# A nanobody against a FeoA-like protein, substitution by substitution

The surface our binder covers runs across helices, strands and loops, mixing hydrophobic side chains with charged ones. It belongs to the ferrous iron transporter FeoA-like domain-containing protein, and the binder is a nanobody.

Target sequence: MFITEMKEGQGGTIVSVLGGRMAVKRLADLGLTPGTQFKVLRKIRPYGPIEIEARGSNIVLGRGIALKIQIETK

Starting nanobody: QVQLVESGGGLAQAGGSLRLSCAASGRSISTYDVAWFRQPPGKEREFVAAGESSGVITYYADSVKGRFTISRDNAKNTVYLQMNSLKPEDTAVYYCAAYQEGPGDDGVTKLYWGQGTQVTVSS

Folding the sequences together gives this model.
């Protein structure tokens, strides 16, 4: 399941990142790696960026990078 | 960092109109996408409308489509929400939010919020 399929308020855990090494590194520098727990705060617009809360920080992910994040829900 | 202040809220009659302004400072709004949200009494904040930084591409929630129009004036560093054919269900605190159009679809960015403006529509 990809993070873009989640609903606002739903929690999950990152399973893998499917992007290239630049995307993986950028997300890792923000603490977004396999095993990281997060919550979807807001879908900013239809088919657009997604705001999440992870490790006490709020992060807005562009749709393209969000489509590369595989997650599992509880 | 960009700072946002909403204005133009107030009391309106059903069927009336209001125009909300989202004035930006600290940074030019020209490189930001802007979204409007609203929080009705006792409900969660919900999406209303968004406009990409280009000023060309806009998005609307189904409940406001055809009645509300987002626009921008980069010279005044301001984004507007024109609200026509108002209904009591449009009663809410309205917030604008900006996020930088970063490195495209693979970007990571931050969402900047205004303080909100109250809109009350009486029947």
């Amino acid at each position: 399941m990809f993070i873009t399929e989640m609903k606002e308020g739903q929690g999950g855990t990152i399973v893998s990142v499917l992007g290239g090494r630049m995307a993986v590194k950028r997300l890792a520098d923000l603490g977004l790696t396999p095993g990281t727990q997060f919550k979807v705060l807001r879908k900013i617009r239809p088919y657009g960026p997604i705001e999440i809360e992870a490790r006490g920080s709020n992060i807005v992910l562009g749709r393209g990078i969000a489509l590369k994040i595989q997650i599992e829900t509880k | 960092q960009v700072q946002l202040v909403e204005s133009g809220g107030g009391l309106a009659q059903a069927g009336g109109s209001l125009r909300l302004s989202c004035a930006a400072s600290g940074r030019s709004i020209s490189t930001y996408d802007v979204a409007w949200f609203r929080q009705p009494p006792g409900k969660e904040r919900e999406f209303v409308a968004a406009g990409e930084s280009s000023g060309v591409i806009t998005y609307y929630a189904d409940s406001v489509k055809g009645r509300f129009t987002i626009s921008r004036d980069n010279a005044k560093n301001t984004v507007y929400l024109q609200m026509n054919s108002l209904k009591p269900e449009d009663t809410a605190v309205y917030y604008c939010a900006a996020y930088q159009e970063g490195p495209g679809d693979d970007g990571v960015t931050k969402l900047y919020w205004g303080q909100g403006t109250q809109v009350t529509v009486s029947s």

Every structure and outcome here is computed, and none has been checked by experiment. Residues are numbered sequentially along each chain, without an antibody numbering scheme. Each round alters the incumbent, the best design so far, and only improvements are carried forward.

## Round 1: D105G

Problem: If you try D105G in the binder's CDR3, what outcome for binding would you anticipate?

Solution: A predicted improvement, giving us a new incumbent. Like the aspartate, Gly105 forms backbone-to-backbone hydrogen bonds with target Gly64 and Ile65. Binder Glu101 gains contacts with target Gly62 and Arg63, while binder Thr109 stops packing against target Val60. Glycine's flexibility may let the loop settle more comfortably.

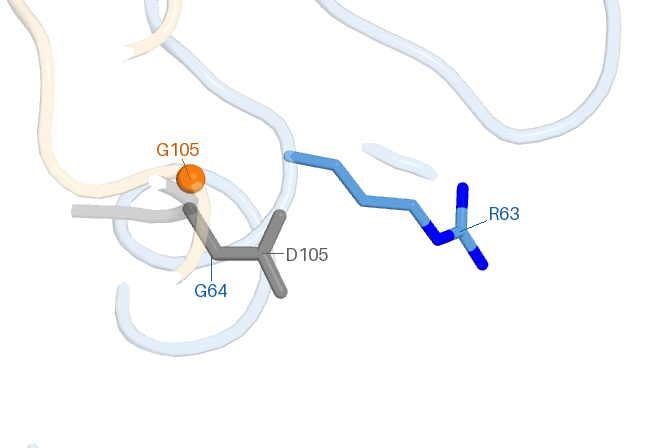
D105G near target Arg63 and Gly64, with the old side chain gray, the new orange and target residues blue. In every panel, a dashed line is a polar contact in that particular model; some don't hold up in repeat predictions, and the text doesn't count them.

## Round 2: G105V

Problem: Is binding to the target worse or better with G105V?

Solution: Far worse, by prediction. Gly105 bonds to the backbone of target Gly64 and Ile65, but the valine variant finds no reliable placement. A branched side chain may disfavor the loop shape those bonds require.

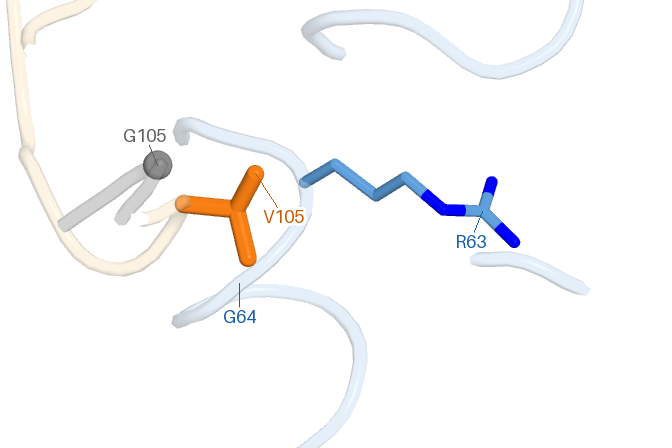
G105V near target Arg63 and Gly64.

## Round 3: G104S

Problem: Might the G104S variant be expected to bind more poorly?

Solution: No; predicted binding is similar. Glycine and serine alike only graze target Gly64, so this CDR3 position seems to contribute little directly. Gly104 stays.

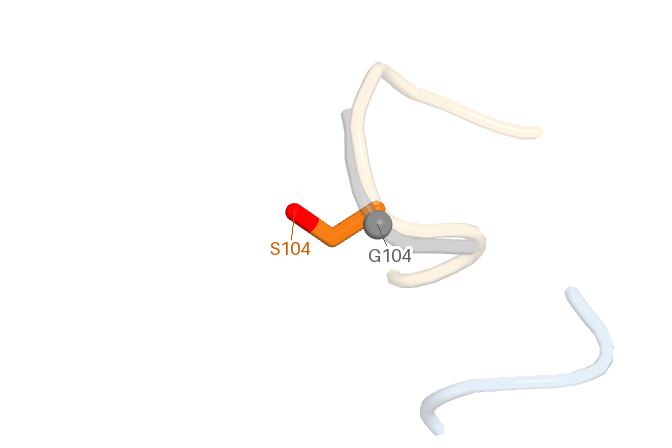
G104S, with no target residue close enough to draw.

## Round 4: Y59W

Problem: Does Y59W, in CDR2, strengthen binding?

Solution: No, modelled binding stays about the same. Either aromatic ring offers a flat face to target Arg45. Binder Glu52 loses its salt bridge to that arginine, while the binder's own Arg45 no longer crowds the like-charged target Arg42, changes that may offset each other. We keep Tyr59.

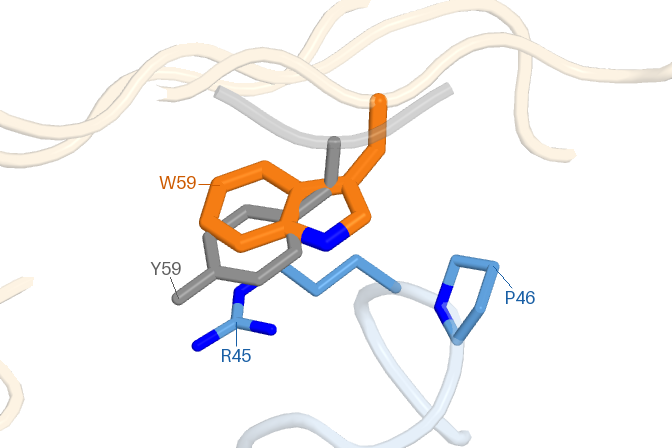
Y59W beside target Arg45 and Pro46.

## Round 5: D106F

Problem: Which better describes the D106F variant: a stronger binder than the incumbent, or a weaker one?

Solution: Neither; it is predicted to bind equivalently. In CDR3, Asp106 forms salt bridges with target Arg26 and Lys68. Phenylalanine trades these for packing against target Gly64, Ile65 and Lys68, retaining the backbone hydrogen bond to Arg26. The trade appears even, and Asp106 remains.

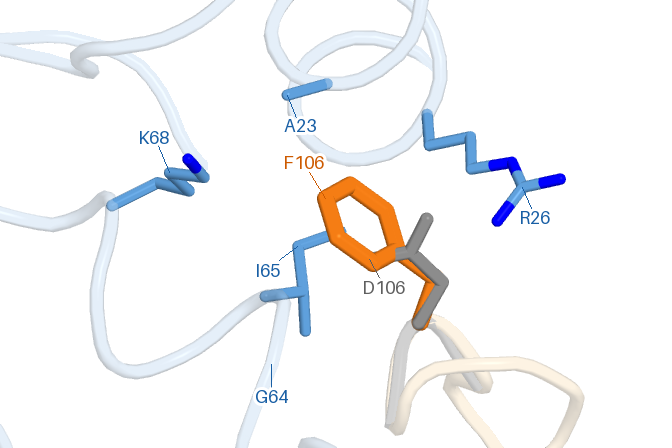
D106F among target Arg26, Gly64, Ile65 and Lys68.

## Round 6: G105P, D106P and G107S

Problem: Do G105P, D106P and G107S undermine what the incumbent already does well?

Solution: Yes, severely: no dependable complex is predicted. All three original residues hydrogen-bond through their backbones, Gly107 to target Gly62. Proline restricts the backbone and lacks an amide hydrogen, a plausible difficulty here, but we cannot single out one substitution.

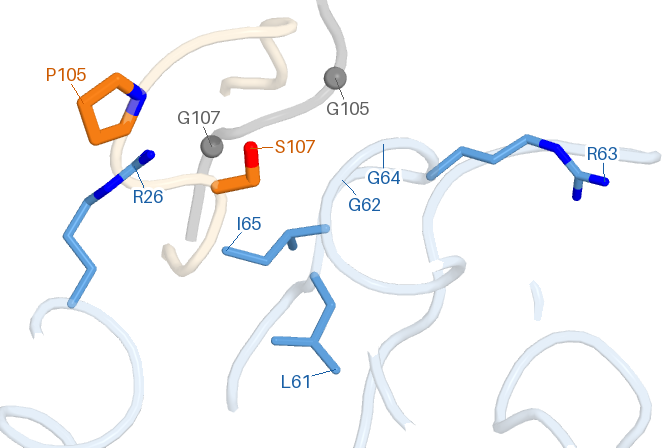
G105P and G107S laid onto the earlier design's pose, near target Arg26 and Leu61 through Ile65.

## Round 7: Y99D

Problem: If you try Y99D in CDR3, what would you anticipate?

Solution: A steep predicted decline, with no convincing bound arrangement. Tyr99 rests against target Ile44, Pro49 and Val60. Aspartate is short and charged, probably a poor match for that hydrophobic patch.

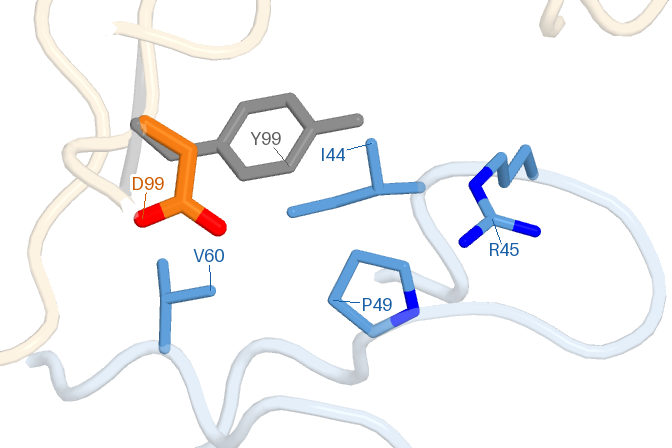
Y99D laid onto the earlier design's pose, near target Ile44, Arg45, Pro49 and Val60.

## Round 8: E101L

Problem: Is binding worse or better with E101L, also in CDR3?

Solution: Neither; the prediction is essentially unchanged. Leucine preserves packing against target Pro49 and Gly62 but loses glutamate's salt bridge to Arg45 and hydrogen bond to Arg63. Binder Gly105 also loses its backbone bonds, while binder Asp106 gains contacts with target Gly64 and Ile65, perhaps compensating. Glu101 stays.

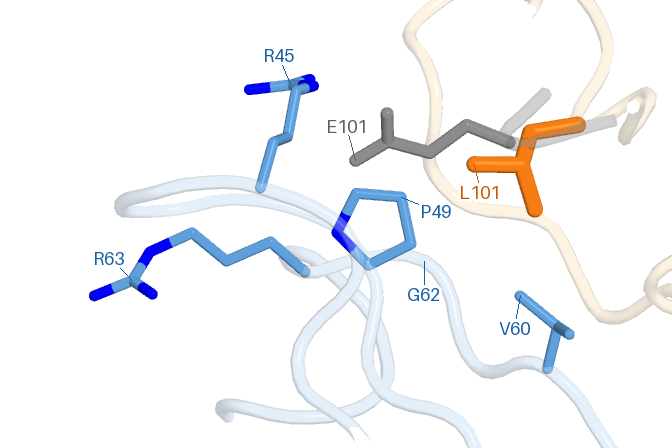
E101L near target Arg45, Pro49, Gly62 and Arg63.

## Round 9: A50D, Y99D and D106Y

Problem: Might a variant carrying A50D, Y99D and D106Y bind more poorly?

Solution: Yes, much poorer binding is expected, and its placement is uncertain. Ala50, in CDR2, only brushes target Arg45, whereas binder Tyr99 supplies packing and Asp106 supplies salt bridges. Y99D is damaging alone and could suffice to explain this; the other two remain unresolved.

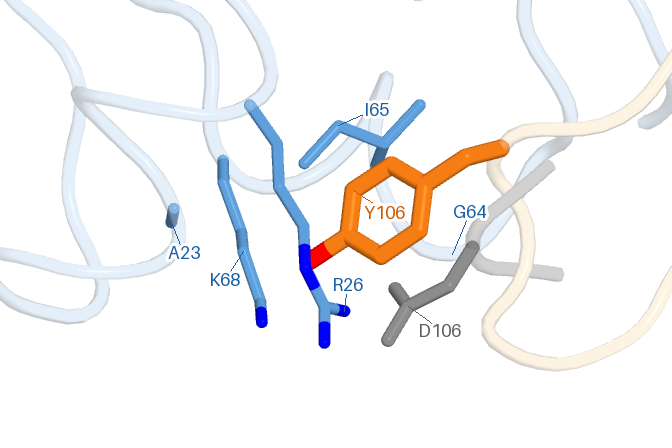
D106Y among target Arg26, Gly64, Ile65 and Lys68.

## Round 10: V108I

Problem: Does V108I, in CDR3, strengthen binding?

Solution: Yes, it strengthens predicted binding and joins the incumbent. Valine touches target Leu30, Leu61 and Ile65; isoleucine keeps these and also reaches Arg26 and Leu27. One extra carbon seems to fill this largely hydrophobic site better, although binder Glu52 and Glu101 lose some contacts.

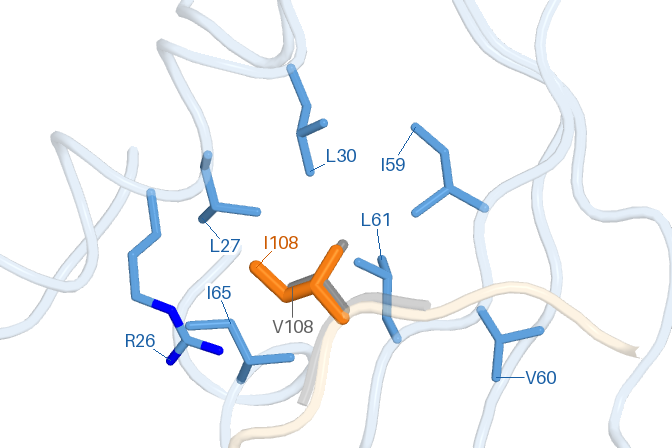
V108I among target Arg26, Leu27, Leu30, Leu61 and Ile65.

## Round 11: Y99I, E101L and T109I

Problem: With Y99I, E101L and T109I, do we have a stronger binder than the incumbent, or a weaker one?

Solution: A far weaker one, by prediction, with no trustworthy pose. The substitutions remove Tyr99's ring from target Ile44 and Pro49 and Glu101's charge from target Arg45. They also alter Thr109, whose backbone pairs with target Val60. Their individual effects cannot be separated.

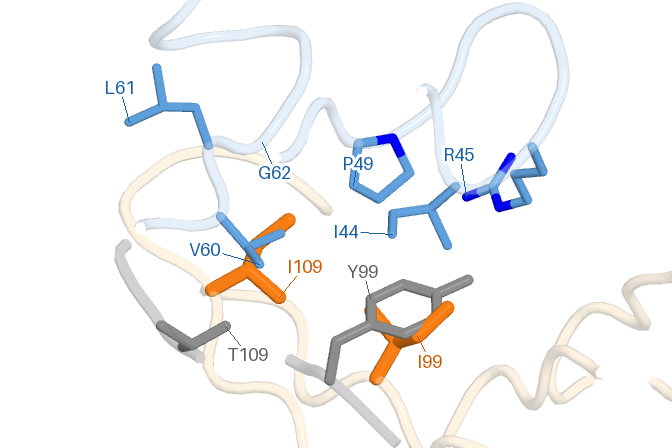
T109I and Y99I near target Ile44, Pro49, Val60 and Leu61.

## Round 12: Y99L

Problem: Does Y99L undermine what the incumbent does well?

Solution: Yes, it greatly undermines predicted binding. Yet leucine touches target Ile44 and Pro49 just as tyrosine does, and binder Phe47, Ala50 and Glu52 even gain contacts. The contacts do not explain this loss.

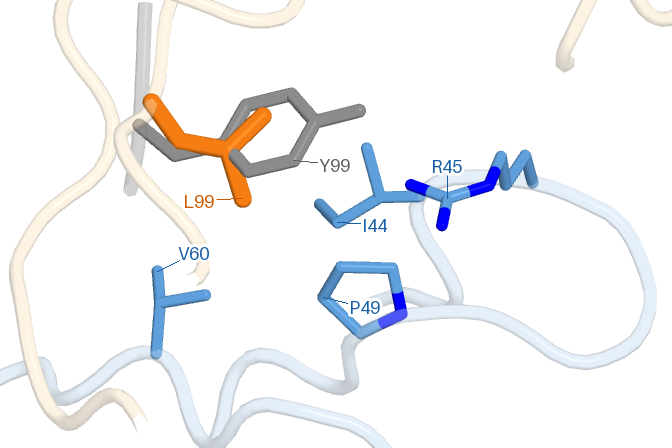
Y99L near target Ile44, Arg45, Pro49 and Val60.

## Round 13: L111R

Problem: What would you anticipate from L111R, late in CDR3?

Solution: A sharp predicted decline, leaving no settled complex. Leu111 lies against target Ile44, Glu51 and Val60. In this incumbent, a long, charged side chain apparently cannot replace that packing.

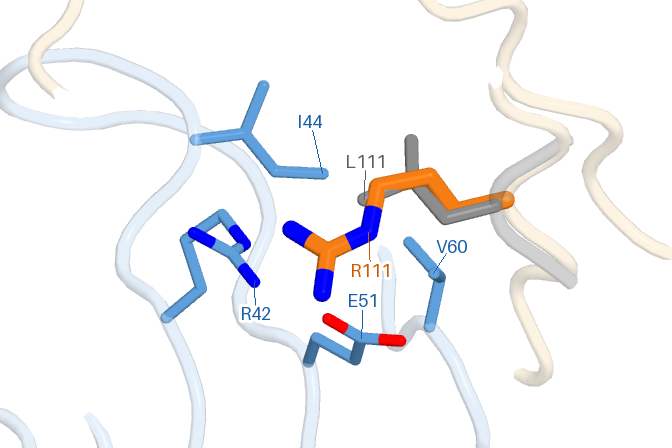
L111R laid onto the earlier design's pose, near target Arg42, Ile44, Glu51 and Val60.

## Round 14: Y99V, E101S and D106Y

Problem: Is binding worse or better with Y99V, E101S and D106Y?

Solution: Much worse in the prediction, which cannot place the binder reliably. Tyr99's ring and Glu101's salt bridge to target Arg45 go together, while position 106, beside target Arg26, grows bulkier. Any of these might contribute.

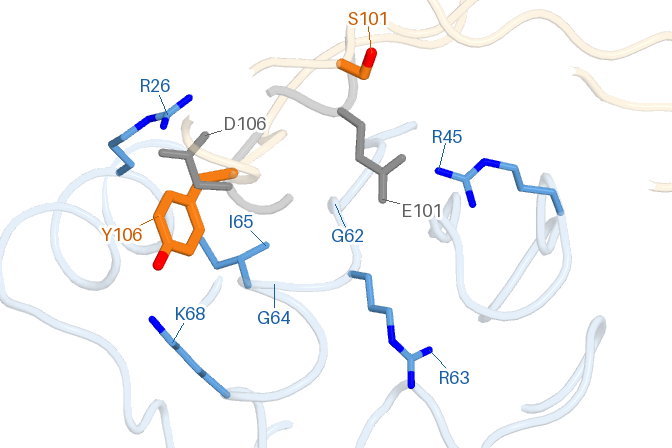
D106Y and E101S near target Arg26, Arg45, Gly62 and Lys68.

## Round 15: Y59R

Problem: Might the Y59R variant be expected to bind more poorly?

Solution: Yes, poorer binding is expected. The new arginine still lies against target Arg45, but brings a positive charge where tyrosine and tryptophan offer neutral rings. Repulsion is the likely cost.

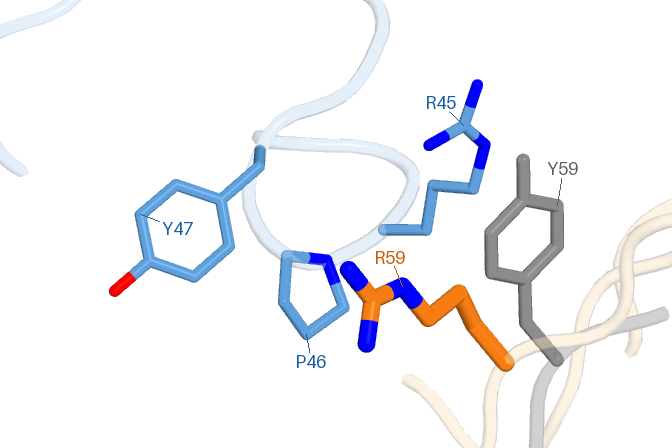
Y59R beside target Arg45, Pro46 and Tyr47.

## Round 16: G105A

Problem: Does G105A strengthen binding?

Solution: No, computed binding gets far weaker. Ala105 loses the backbone bonds to target Gly64 and Ile65 and merely skims Arg26. Even a methyl group seems enough to shift the loop, and contacts gained elsewhere do not make up for it.

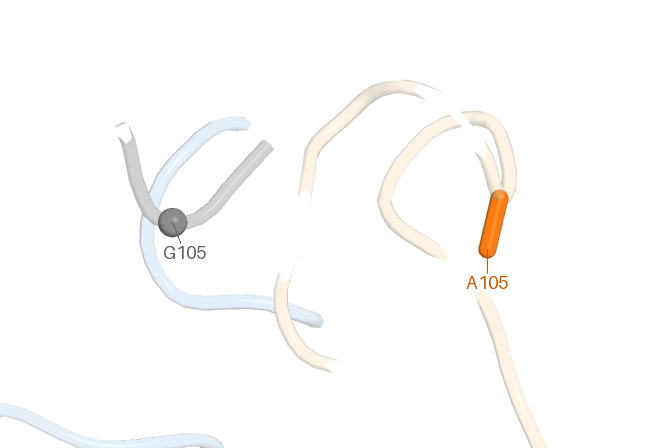
G105A, with the old binder laid onto the new pose and no target residue close enough to draw.

## Round 17: D33E, G107Y and L111R

Problem: Which better describes the variant with D33E, G107Y and L111R: stronger than the incumbent, or weaker?

Solution: A stronger predicted binder, and all three substitutions carry forward. In CDR1, Asp33 has no steady contact, whereas the longer Glu33 forms a salt bridge with target Arg45. Tyr107 keeps the backbone bond to target Gly62 and adds packing against Pro49 and Gly62. Arg111 exchanges leucine's packing for a salt bridge with target Glu51, despite nearby target Arg42.

Since L111R alone is strongly unfavorable, its companions presumably accommodate or outweigh it, though we cannot say which matters more. Meanwhile, binder Tyr99 leaves target Ile44 for Val60, and binder Phe47 leaves target Arg45 and Pro46 for Ile44.

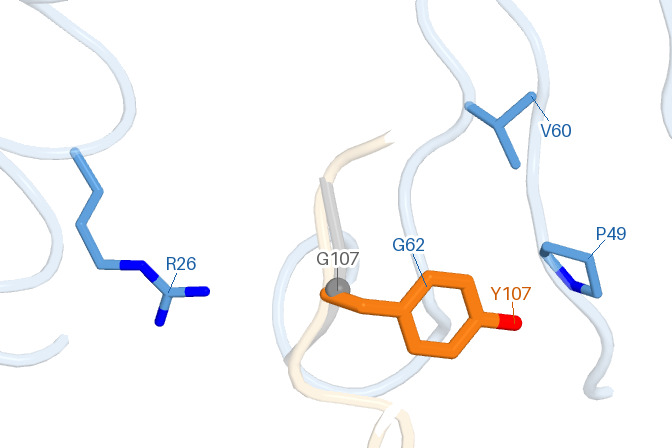
G107Y near target Arg26, Pro49, Val60 and Gly62.

## Round 18: Y99L

Problem: Does Y99L undermine what this incumbent does well?

Solution: No, it builds on it, improving predicted binding, and we keep it. Leucine retains tyrosine's packing against target Pro49 and Val60, and binder Glu101 gains a salt bridge with target Arg45. Why the reversal from round 12? Perhaps, with binder Tyr107 now covering target Pro49 and binder Phe47 covering target Ile44, a large ring at 99 is no longer needed.

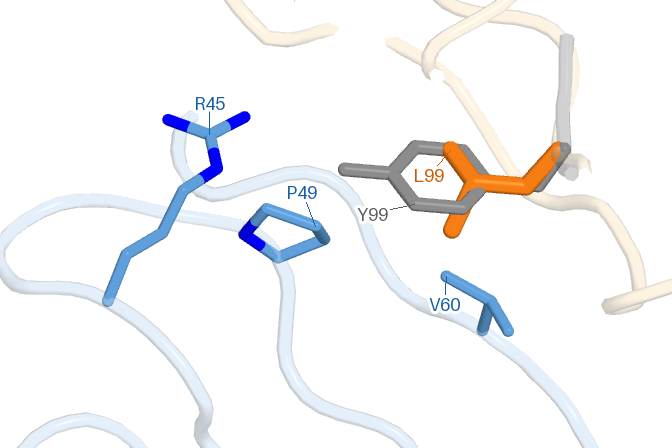
Y99L near target Arg45, Pro49 and Val60.

## Round 19: G105R

Problem: If you try G105R, what outcome would you anticipate?

Solution: A predicted decline, so glycine stays. Arg105 keeps backbone bonds with target Arg63 and Gly64 and leans on Arg63, but loses the bond to Ile65. Binder Glu101 also loses its salt bridge. Because arginine and aspartate preserve bonds that alanine loses, size alone cannot explain the preference for glycine.

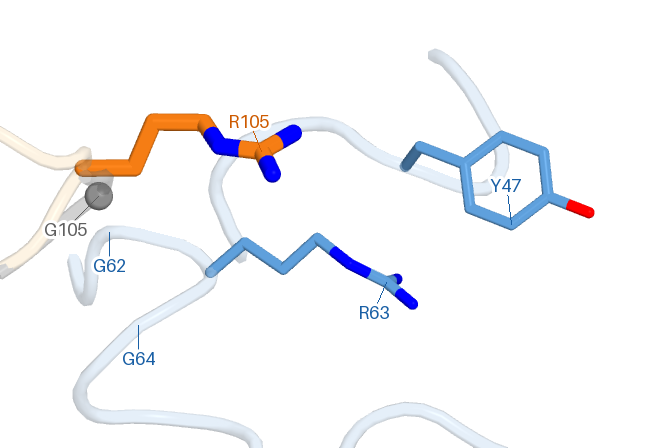
G105R near target Tyr47, Gly62, Arg63 and Gly64.

## What this target wants

The best design is that of round 18, carrying D33E, Y99L, D105G, G107Y, V108I and L111R. It is predicted to bind far better than the start, with a confidently modelled interface.

Final nanobody: QVQLVESGGGLAQAGGSLRLSCAASGRSISTYEVAWFRQPPGKEREFVAAGESSGVITYYADSVKGRFTISRDNAKNTVYLQMNSLKPEDTAVYYCAALQEGPGGDYITKRYWGQGTQVTVSS

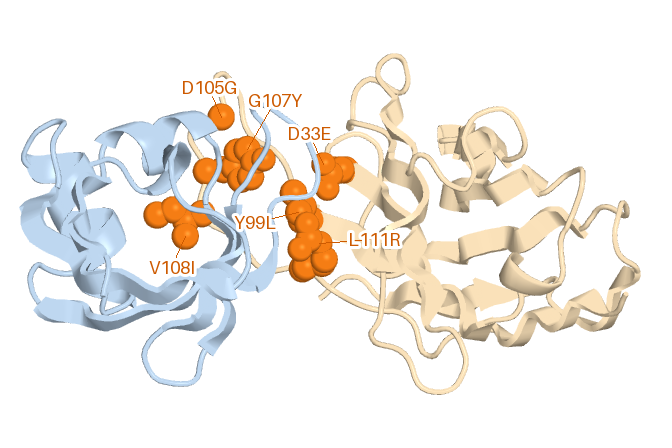
The final complex, with the target pale blue, the binder pale orange and side chains that differ from the start as orange spheres.

The predictions favor a CDR3 that pairs its backbone with the target's between Val60 and Ile65, through binder positions 105, 107 and 109. They prefer glycine at 105 and isoleucine at 108, which reaches target Leu27, Leu30, Leu61 and Ile65. Target Pro49 suits hydrophobic cover, supplied by binder Leu99 and Tyr107, while framework Phe37, Phe47 and Trp113 cover the patch at target Arg42 and Ile44.

Around this core, the favored design matches charges. Binder Glu33, Glu52 and Glu101 surround target Arg45, with an aromatic ring at binder position 59 alongside. Binder Asp106 meets target Arg26, and binder Arg111 meets target Glu51. Not every salt bridge appears essential, since leucine at 101 and phenylalanine at 106 are each tolerated.

The predictions discourage replacing binder Gly105, putting positive charge at 59, or putting negative charge at 99. They also warn against judging a substitution apart from its neighbors: Leu99 and Arg111 are each costly in an earlier incumbent, yet both belong to the best design.